Researcher: This site on L-fuculose phosphate aldolase from Thermococci has hydrophobic side chains on its strands, bordered by charged residues and exposed backbone. How does a 65-residue minibinder cover the greasy part while satisfying the polar groups around it?

The target sequence is: MRTAKAQLVKYSRKAHERGLTAAFGGNLSIRVGDLVFIKATGSVMDEMTPEQVAVVALDGRQISGVKPSSEYRLHLAVYRERPDVKAIAHLHPPYSIVASALLTGELPILTPEAEIYLGKIPIAPFRPAGTEELAEVVAEKIREADAVLMERHGIVTVGRSLREAFYKAELVEESAKLWYLSRK

The starting binder is: GLGGTDEEQEARAQNADYAMEFIALVRFSNISEDAKQAVIAQIRKAAELVDPDDKVEILRQIAQL

Modeller: We can compare each design with the template, the best design so far, which is initially the starting binder. Every structure and effect on binding here comes from computational prediction rather than measurement.

Researcher: Take p.Leu25Ile, in the binder's first helix. Is predicted binding up, down or flat?

Modeller: Sharply down. Leu25 only grazes the target's Val55 and Ile63, and with isoleucine the binder cannot be placed reliably. Branching closer to the backbone may suit the helix less well, but such light contacts do not explain so large a loss.

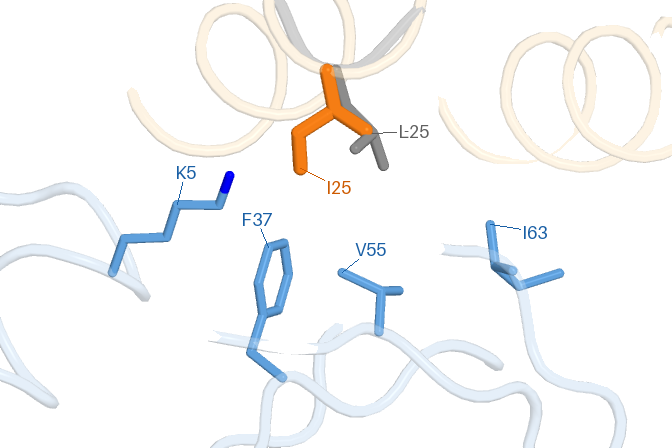
The p.Leu25Ile variant overlaid on the template's pose, with the old side chain gray, the new one orange, and target Lys5, Phe37, Val55 and Ile63 blue. Each close-up shows one of several predicted models, with close polar atoms joined by dashes; only those that persist from model to model count as bonds in the text.

Researcher: Does p.Tyr18Arg together with p.Gln42Arg impair binding?

Modeller: Yes, predicted binding is severely impaired. Tyr18, on the first helix, rests against target Ala4 and Val32 and hydrogen-bonds to Gln7. Gln42, on the second, lies along target Gly33 to Leu35 and bonds to the Asp34 backbone. The variant has no dependable pose. Two long cations may fit poorly beside hydrophobic surface, though neither can be blamed individually.

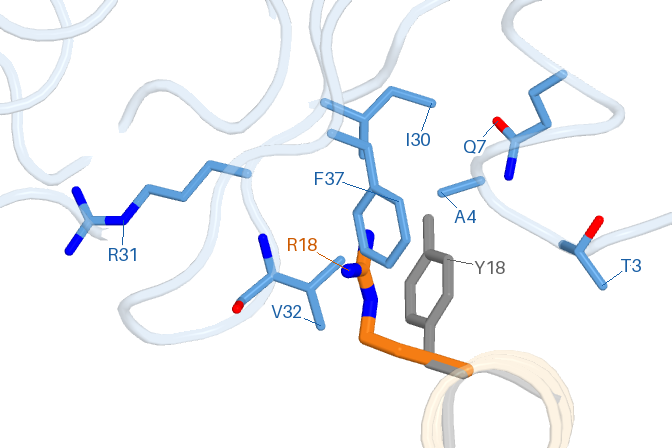
The p.Tyr18Arg substitution overlaid on the template's pose, near target Ala4, Gln7, Val32 and Phe37.

Researcher: Is p.Tyr18Phe with p.Asp34Glu affinity-enhancing, affinity-reducing or affinity-neutral?

Modeller: Strongly affinity-reducing, as modelled. Phenylalanine lacks the hydroxyl that bonds to target Gln7, while glutamate lengthens the binder's Asp34, a second-helix residue that scarcely reaches target Arg61. The binder's placement becomes uncertain, and the two effects cannot be separated. The starting binder remains the template.

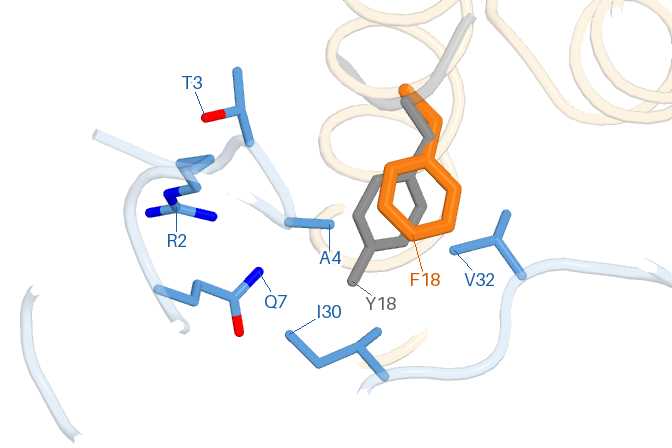
The p.Tyr18Phe substitution overlaid on the template's pose, near target Ala4, Gln7 and Val32.

Researcher: What impact does p.Ser29Glu have on binding strength?

Modeller: Predicted strength increases greatly. Ser29, in the loop between the binder's helices, has no lasting partner, whereas glutamate forms a salt bridge with target Lys5. Its added reach and negative charge probably give the loop an anchor. This design becomes the template.

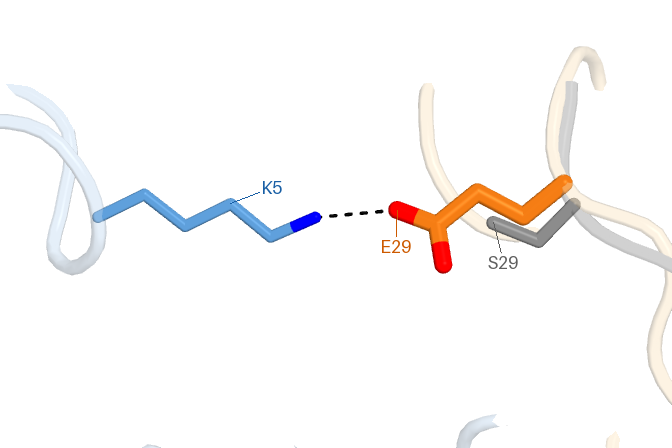
The p.Ser29Glu substitution beside target Lys5.

Researcher: With p.Glu29Gln and p.Ile31Ala together, is binding up, down or flat?

Modeller: Far down in the prediction, with no trustworthy pose. Glutamine keeps roughly the shape of Glu29 but lacks the charge that pairs with target Lys5. Alanine removes most of the side chain that Ile31 lays against target Ser64. Either could loosen the binder's loop, and both are left behind.

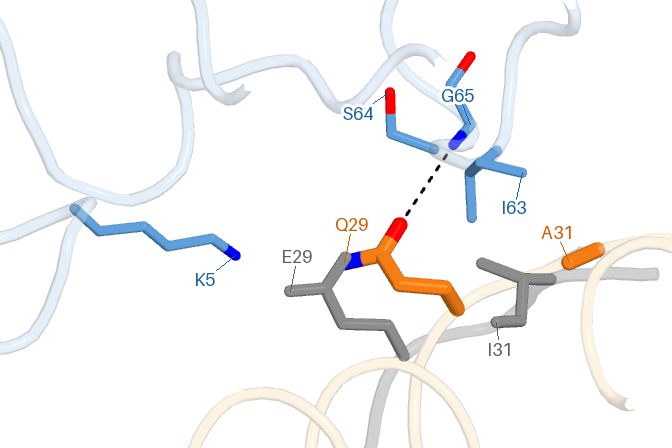
The p.Glu29Gln and p.Ile31Ala substitutions with target Lys5, Ile63, Ser64 and Gly65.

Researcher: Does p.Asp17Gly impair binding?

Modeller: Yes, computed binding is impaired. In this template Asp17 only brushes target Arg2, and glycine makes no persistent contact. Since little contact is lost, the cost may come partly from putting a very flexible residue within the first helix.

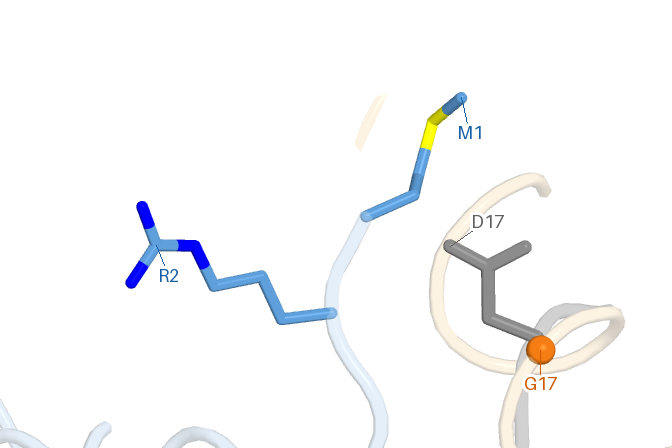
The p.Asp17Gly substitution beside target Met1 and Arg2.

Researcher: How would you categorise the effect of p.Phe22Tyr on affinity?

Modeller: It is predicted to be strongly affinity-reducing. Phe22 projects from the first helix onto target Val32, Leu35 and Phe37, and the tyrosine variant finds no convincing pose. The added hydroxyl probably crowds this hydrophobic patch or is buried without a hydrogen-bond partner.

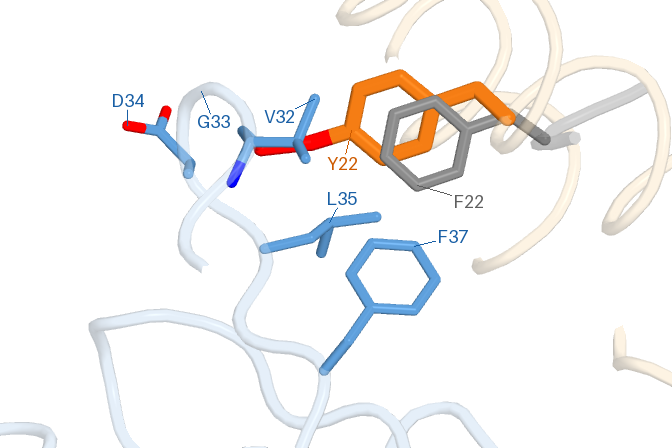
The p.Phe22Tyr substitution with target Val32, Gly33, Asp34, Leu35 and Phe37.

Researcher: What does p.Glu29Trp do to binding strength?

Modeller: Expected strength decreases steeply, and the binder's position becomes unclear. Tryptophan cannot replace the salt bridge to target Lys5, and its bulky ring may be awkward in the loop. This supports the idea that the negative charge matters here.

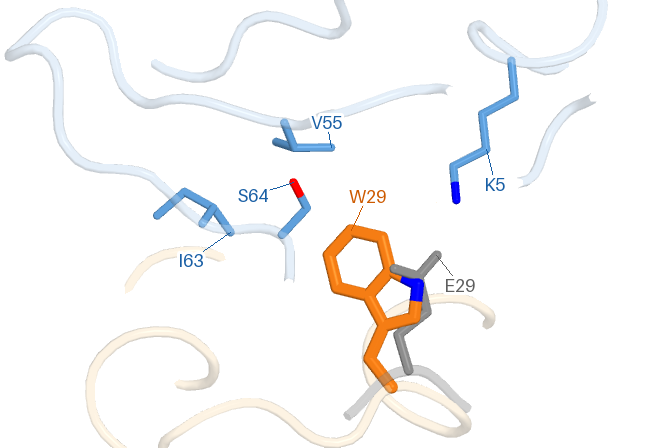
The p.Glu29Trp variant overlaid on the template's pose, near target Lys5, Val55, Ile63 and Ser64.

Researcher: Consider p.Leu25Ile on the template carrying Glu29. Up, down or flat?

Modeller: Predicted binding is up. Leu25 here sits against target Val55, while isoleucine meets Phe37 instead, and binder Gln14 gains a hydrogen bond to target Arg2. The same substitution does badly in the starting binder, which differs only at position 29, so the salt bridge may steady an arrangement in which isoleucine fits. The template now carries Ile25 and Glu29.

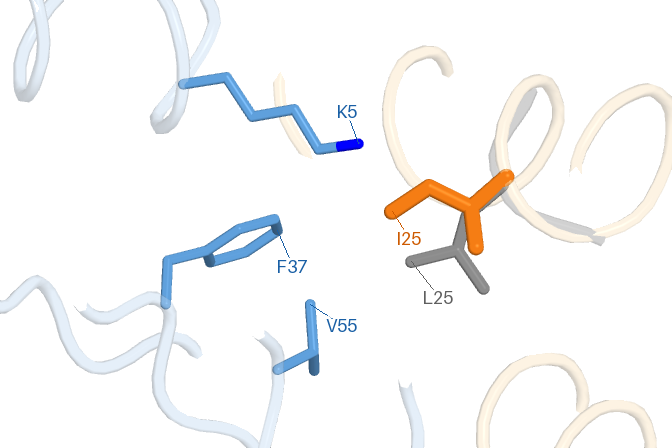
The p.Leu25Ile substitution with target Lys5, Phe37 and Val55.

Researcher: Does p.Glu21Phe impair binding?

Modeller: Yes, modelled binding is badly impaired. Glu21, on the first helix, nestles against target Thr3, Ala4 and Phe37 and hydrogen-bonds to the backbone of Ala4 and Lys5. A carboxylate suits the free amide groups at the start of a helix. A phenyl ring cannot replace those bonds, which may be why no reliable pose emerges.

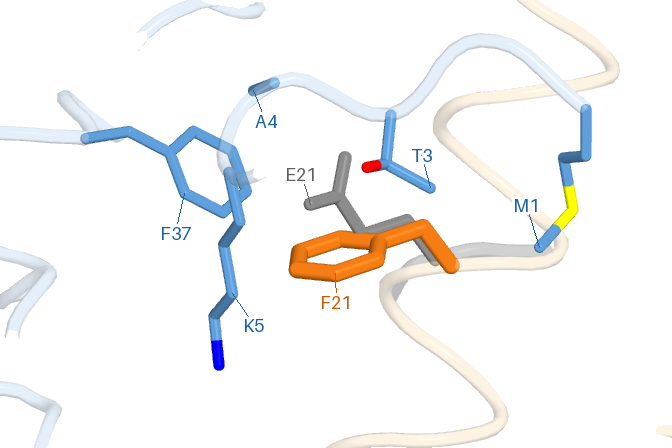
The p.Glu21Phe variant overlaid on the template's pose, near target Thr3, Ala4, Lys5 and Phe37.

Researcher: Is p.Asp34Glu with p.Ala46Leu enhancing, reducing or neutral for affinity?

Modeller: Affinity-enhancing, by prediction. Binder Asp34 hardly reaches target Arg61, but glutamate, one methylene longer, forms a salt bridge. Further along the second helix, Ala46 has no stable contact, while leucine reaches target Val32. A hydrogen bond from binder Gln14 to target Gln7 is lost. Either new contact could account for the gain, and both substitutions enter the template.

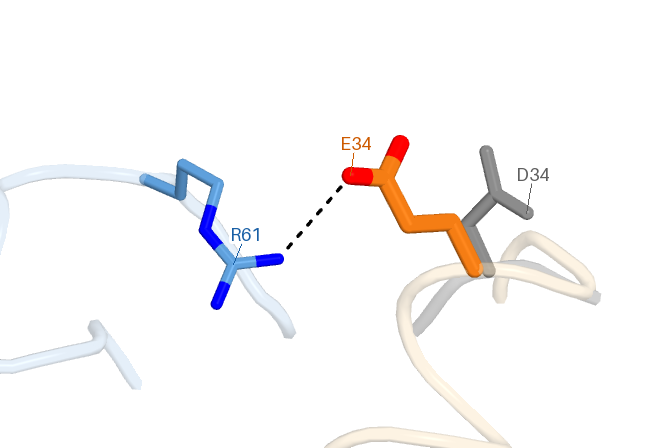
The p.Asp34Glu substitution beside target Arg61.

Researcher: What is the impact of p.Glu21Ser on binding strength?

Modeller: Computed strength decreases greatly, leaving no well-defined pose. Serine can form hydrogen bonds, but it is probably too short to reach the backbone of target Ala4 and Lys5 or to cover Phe37 as glutamate does. Polarity alone seems insufficient.

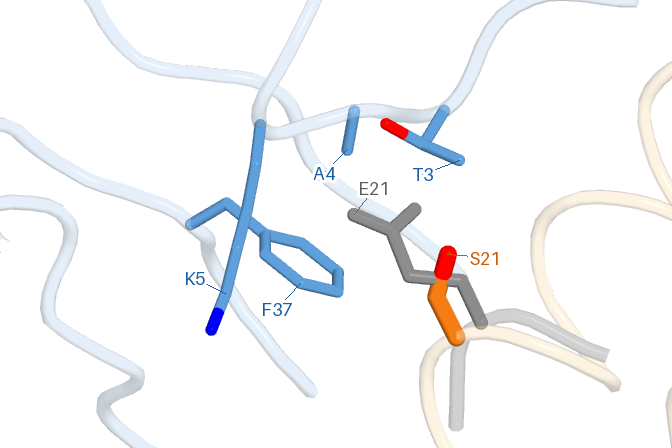
The p.Glu21Ser substitution with target Thr3, Ala4, Lys5 and Phe37.

Researcher: Is binding up, down or flat with p.Ile31Leu?

Modeller: About flat, as predicted. Ile31 leans on target Ser64, while leucine skims Ile63, Ser64 and Gly65. This meeting of two loops seems to tolerate a different shape of similar size. The template keeps isoleucine.

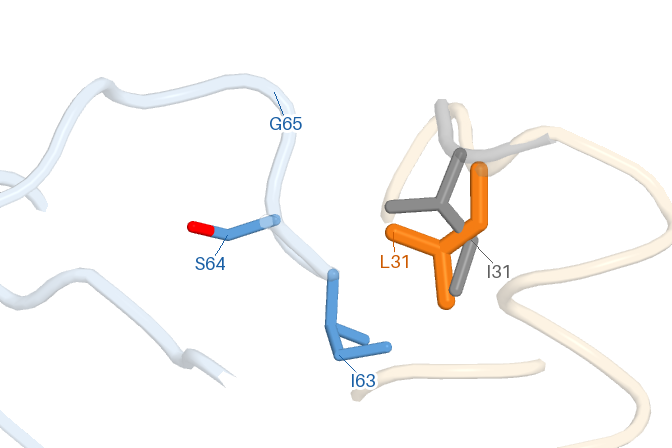
The p.Ile31Leu substitution beside target Ile63, Ser64 and Gly65.

Researcher: Does p.Glu21Val impair binding?

Modeller: Yes, the predicted loss is large, and the binder has no settled placement. Valine is short, branched and unable to accept the backbone hydrogen bonds from target Ala4 and Lys5. Taken with phenylalanine and serine, it suggests that position 21 needs both reach and an acceptor at the tip.

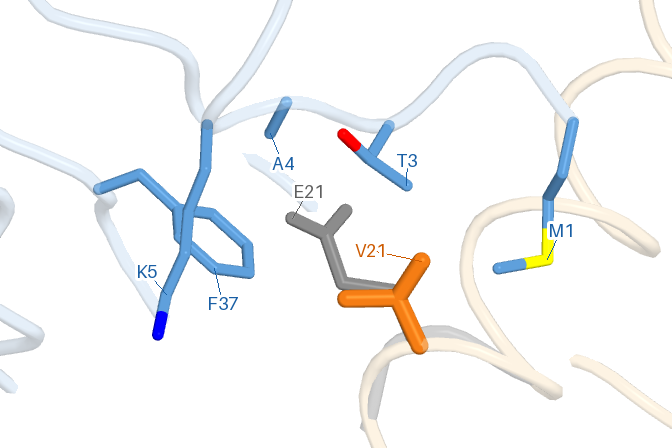
The p.Glu21Val variant overlaid on the template's pose, near target Thr3, Ala4, Lys5 and Phe37.

Researcher: Which affinity category fits p.Ile25Trp combined with p.Gln42His?

Modeller: Strongly affinity-reducing in the prediction. Tryptophan may be too large where Ile25 meets target Phe37. Histidine may not reproduce the way Gln42 lies against target Gly33 and Leu35 while bonding to the Asp34 backbone. With two changes and no credible pose, the cause remains open.

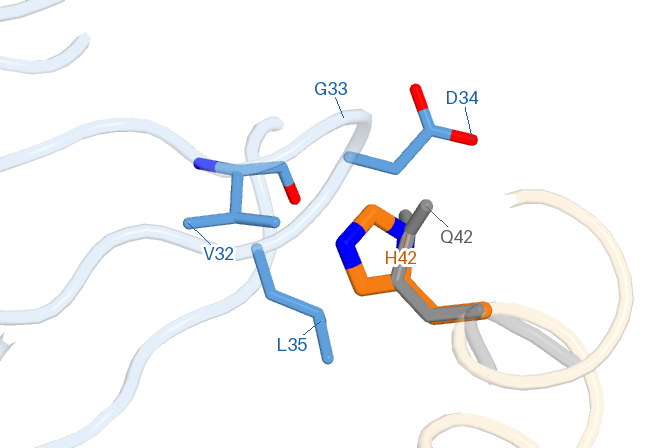
The p.Gln42His substitution overlaid on the template's pose, near target Val32, Gly33, Asp34 and Leu35.

Researcher: How does p.Asp17Ser affect binding strength?

Modeller: Modelled strength is essentially unaffected. In the current template, Asp17 touches target Met1 and hydrogen-bonds to the Arg2 backbone. Serine keeps that bond and rests against Arg2, so the charge appears dispensable. Glycine, which does worse in an earlier template, has no side chain to offer such a bond. Asp17 stays.

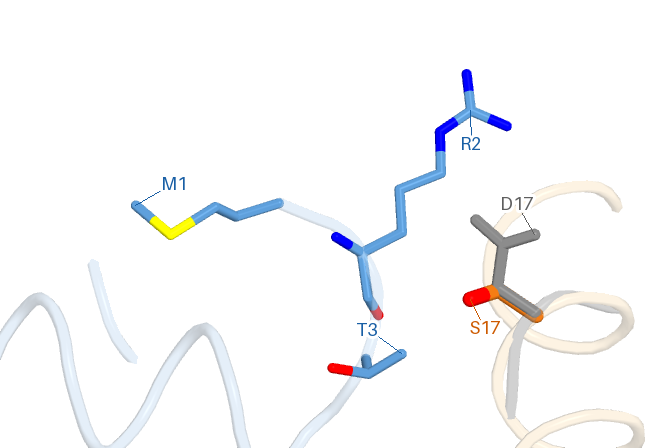
The p.Asp17Ser substitution with target Met1, Arg2 and Thr3.

Researcher: For p.Ala35Phe, is binding up, down or flat?

Modeller: Predicted binding is down. Both residues contact target Ile63 from the second helix, but with phenylalanine, binder Ile31 loses its contact with target Ser64. Binder Gln14 regains its bond to target Gln7, evidently without making up the difference. The larger ring may push the neighbouring loop away, and Ala35 is retained.

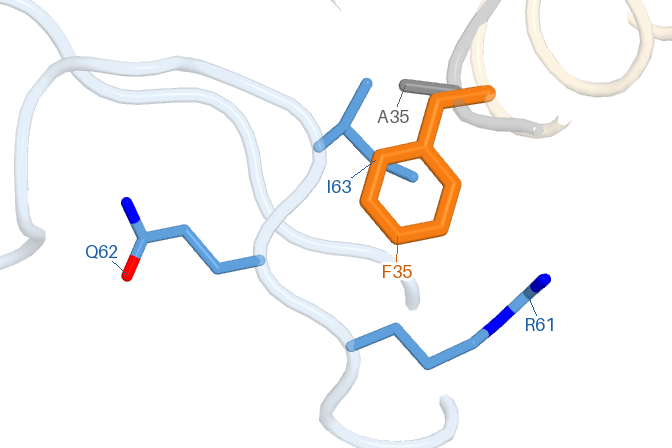
The p.Ala35Phe substitution beside target Arg61, Gln62 and Ile63.

Researcher: Does p.Tyr18Phe on its own impair binding?

Modeller: No, predicted binding is left about intact. The ring still covers target Ala4 and Val32. Its bond to target Gln7 disappears, but binder Gln14 picks up that partner, perhaps compensating. This design contains both Phe18 and Glu34, the pair that fares so poorly in the starting binder, so that loss appears to depend on the surrounding sequence. The template keeps Tyr18.

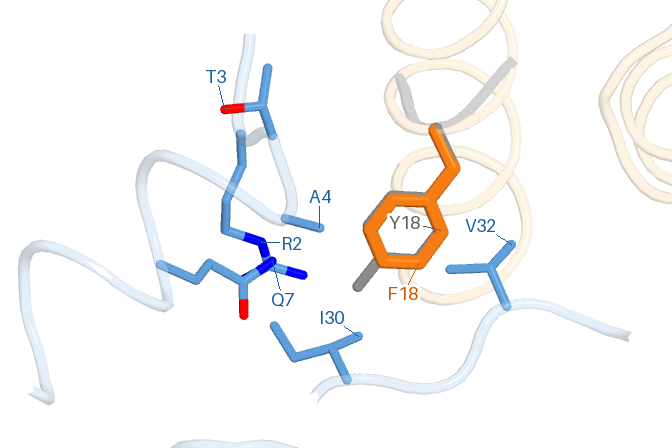
The p.Tyr18Phe substitution with target Ala4, Gln7 and Val32.

Researcher: Which design is best overall?

Modeller: The one carrying p.Leu25Ile, p.Ser29Glu, p.Asp34Glu and p.Ala46Leu. Its predicted binding is far better than the starting binder's, and its interface is modelled with confidence.

Its sequence is: GLGGTDEEQEARAQNADYAMEFIAIVRFENISEEAKQAVIAQIRKLAELVDPDDKVEILRQIAQL

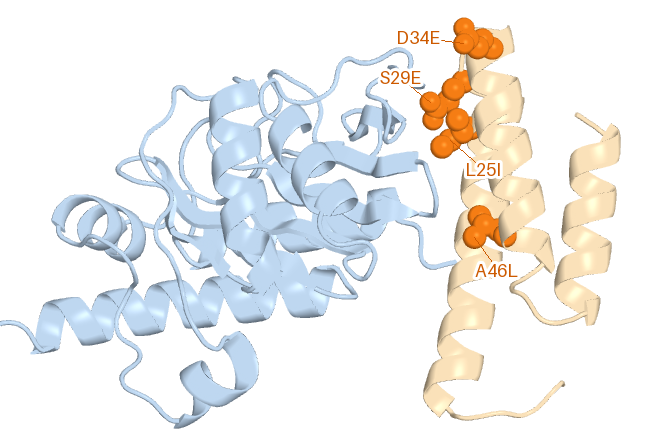
The whole final complex, with the target pale blue, the binder pale orange and side chains that differ from the start as orange spheres.

Researcher: What does this target want from a binder?

Modeller: The predictions favor hydrophobic cover for target Ala4, Val32, Leu35 and Phe37. The binder supplies it with tyrosine or phenylalanine at 18, phenylalanine at 22 and, once Glu29 is present, isoleucine at 25. They also favor two glutamates, one at 21 to bond to the backbone of target Ala4 and Lys5, and one at 29 to pair with the Lys5 side chain.

On the binder's second helix, Glu34 and Leu46 are favored as a pair, meeting target Arg61 and Val32. Binder Gln42 and Lys45 engage the backbone and charge of target Asp34, though their individual worth is not established. There is some freedom at 17, for aspartate or serine, and at 31, for isoleucine or leucine.

The predictions argue against glycine at 17, a short or nonpolar residue at 21, a ring hydroxyl at 22, giving up the acid at 29, and a bulky ring at 35. They favor close hydrophobic packing at the centre, surrounded by polar side chains long enough to reach their partners.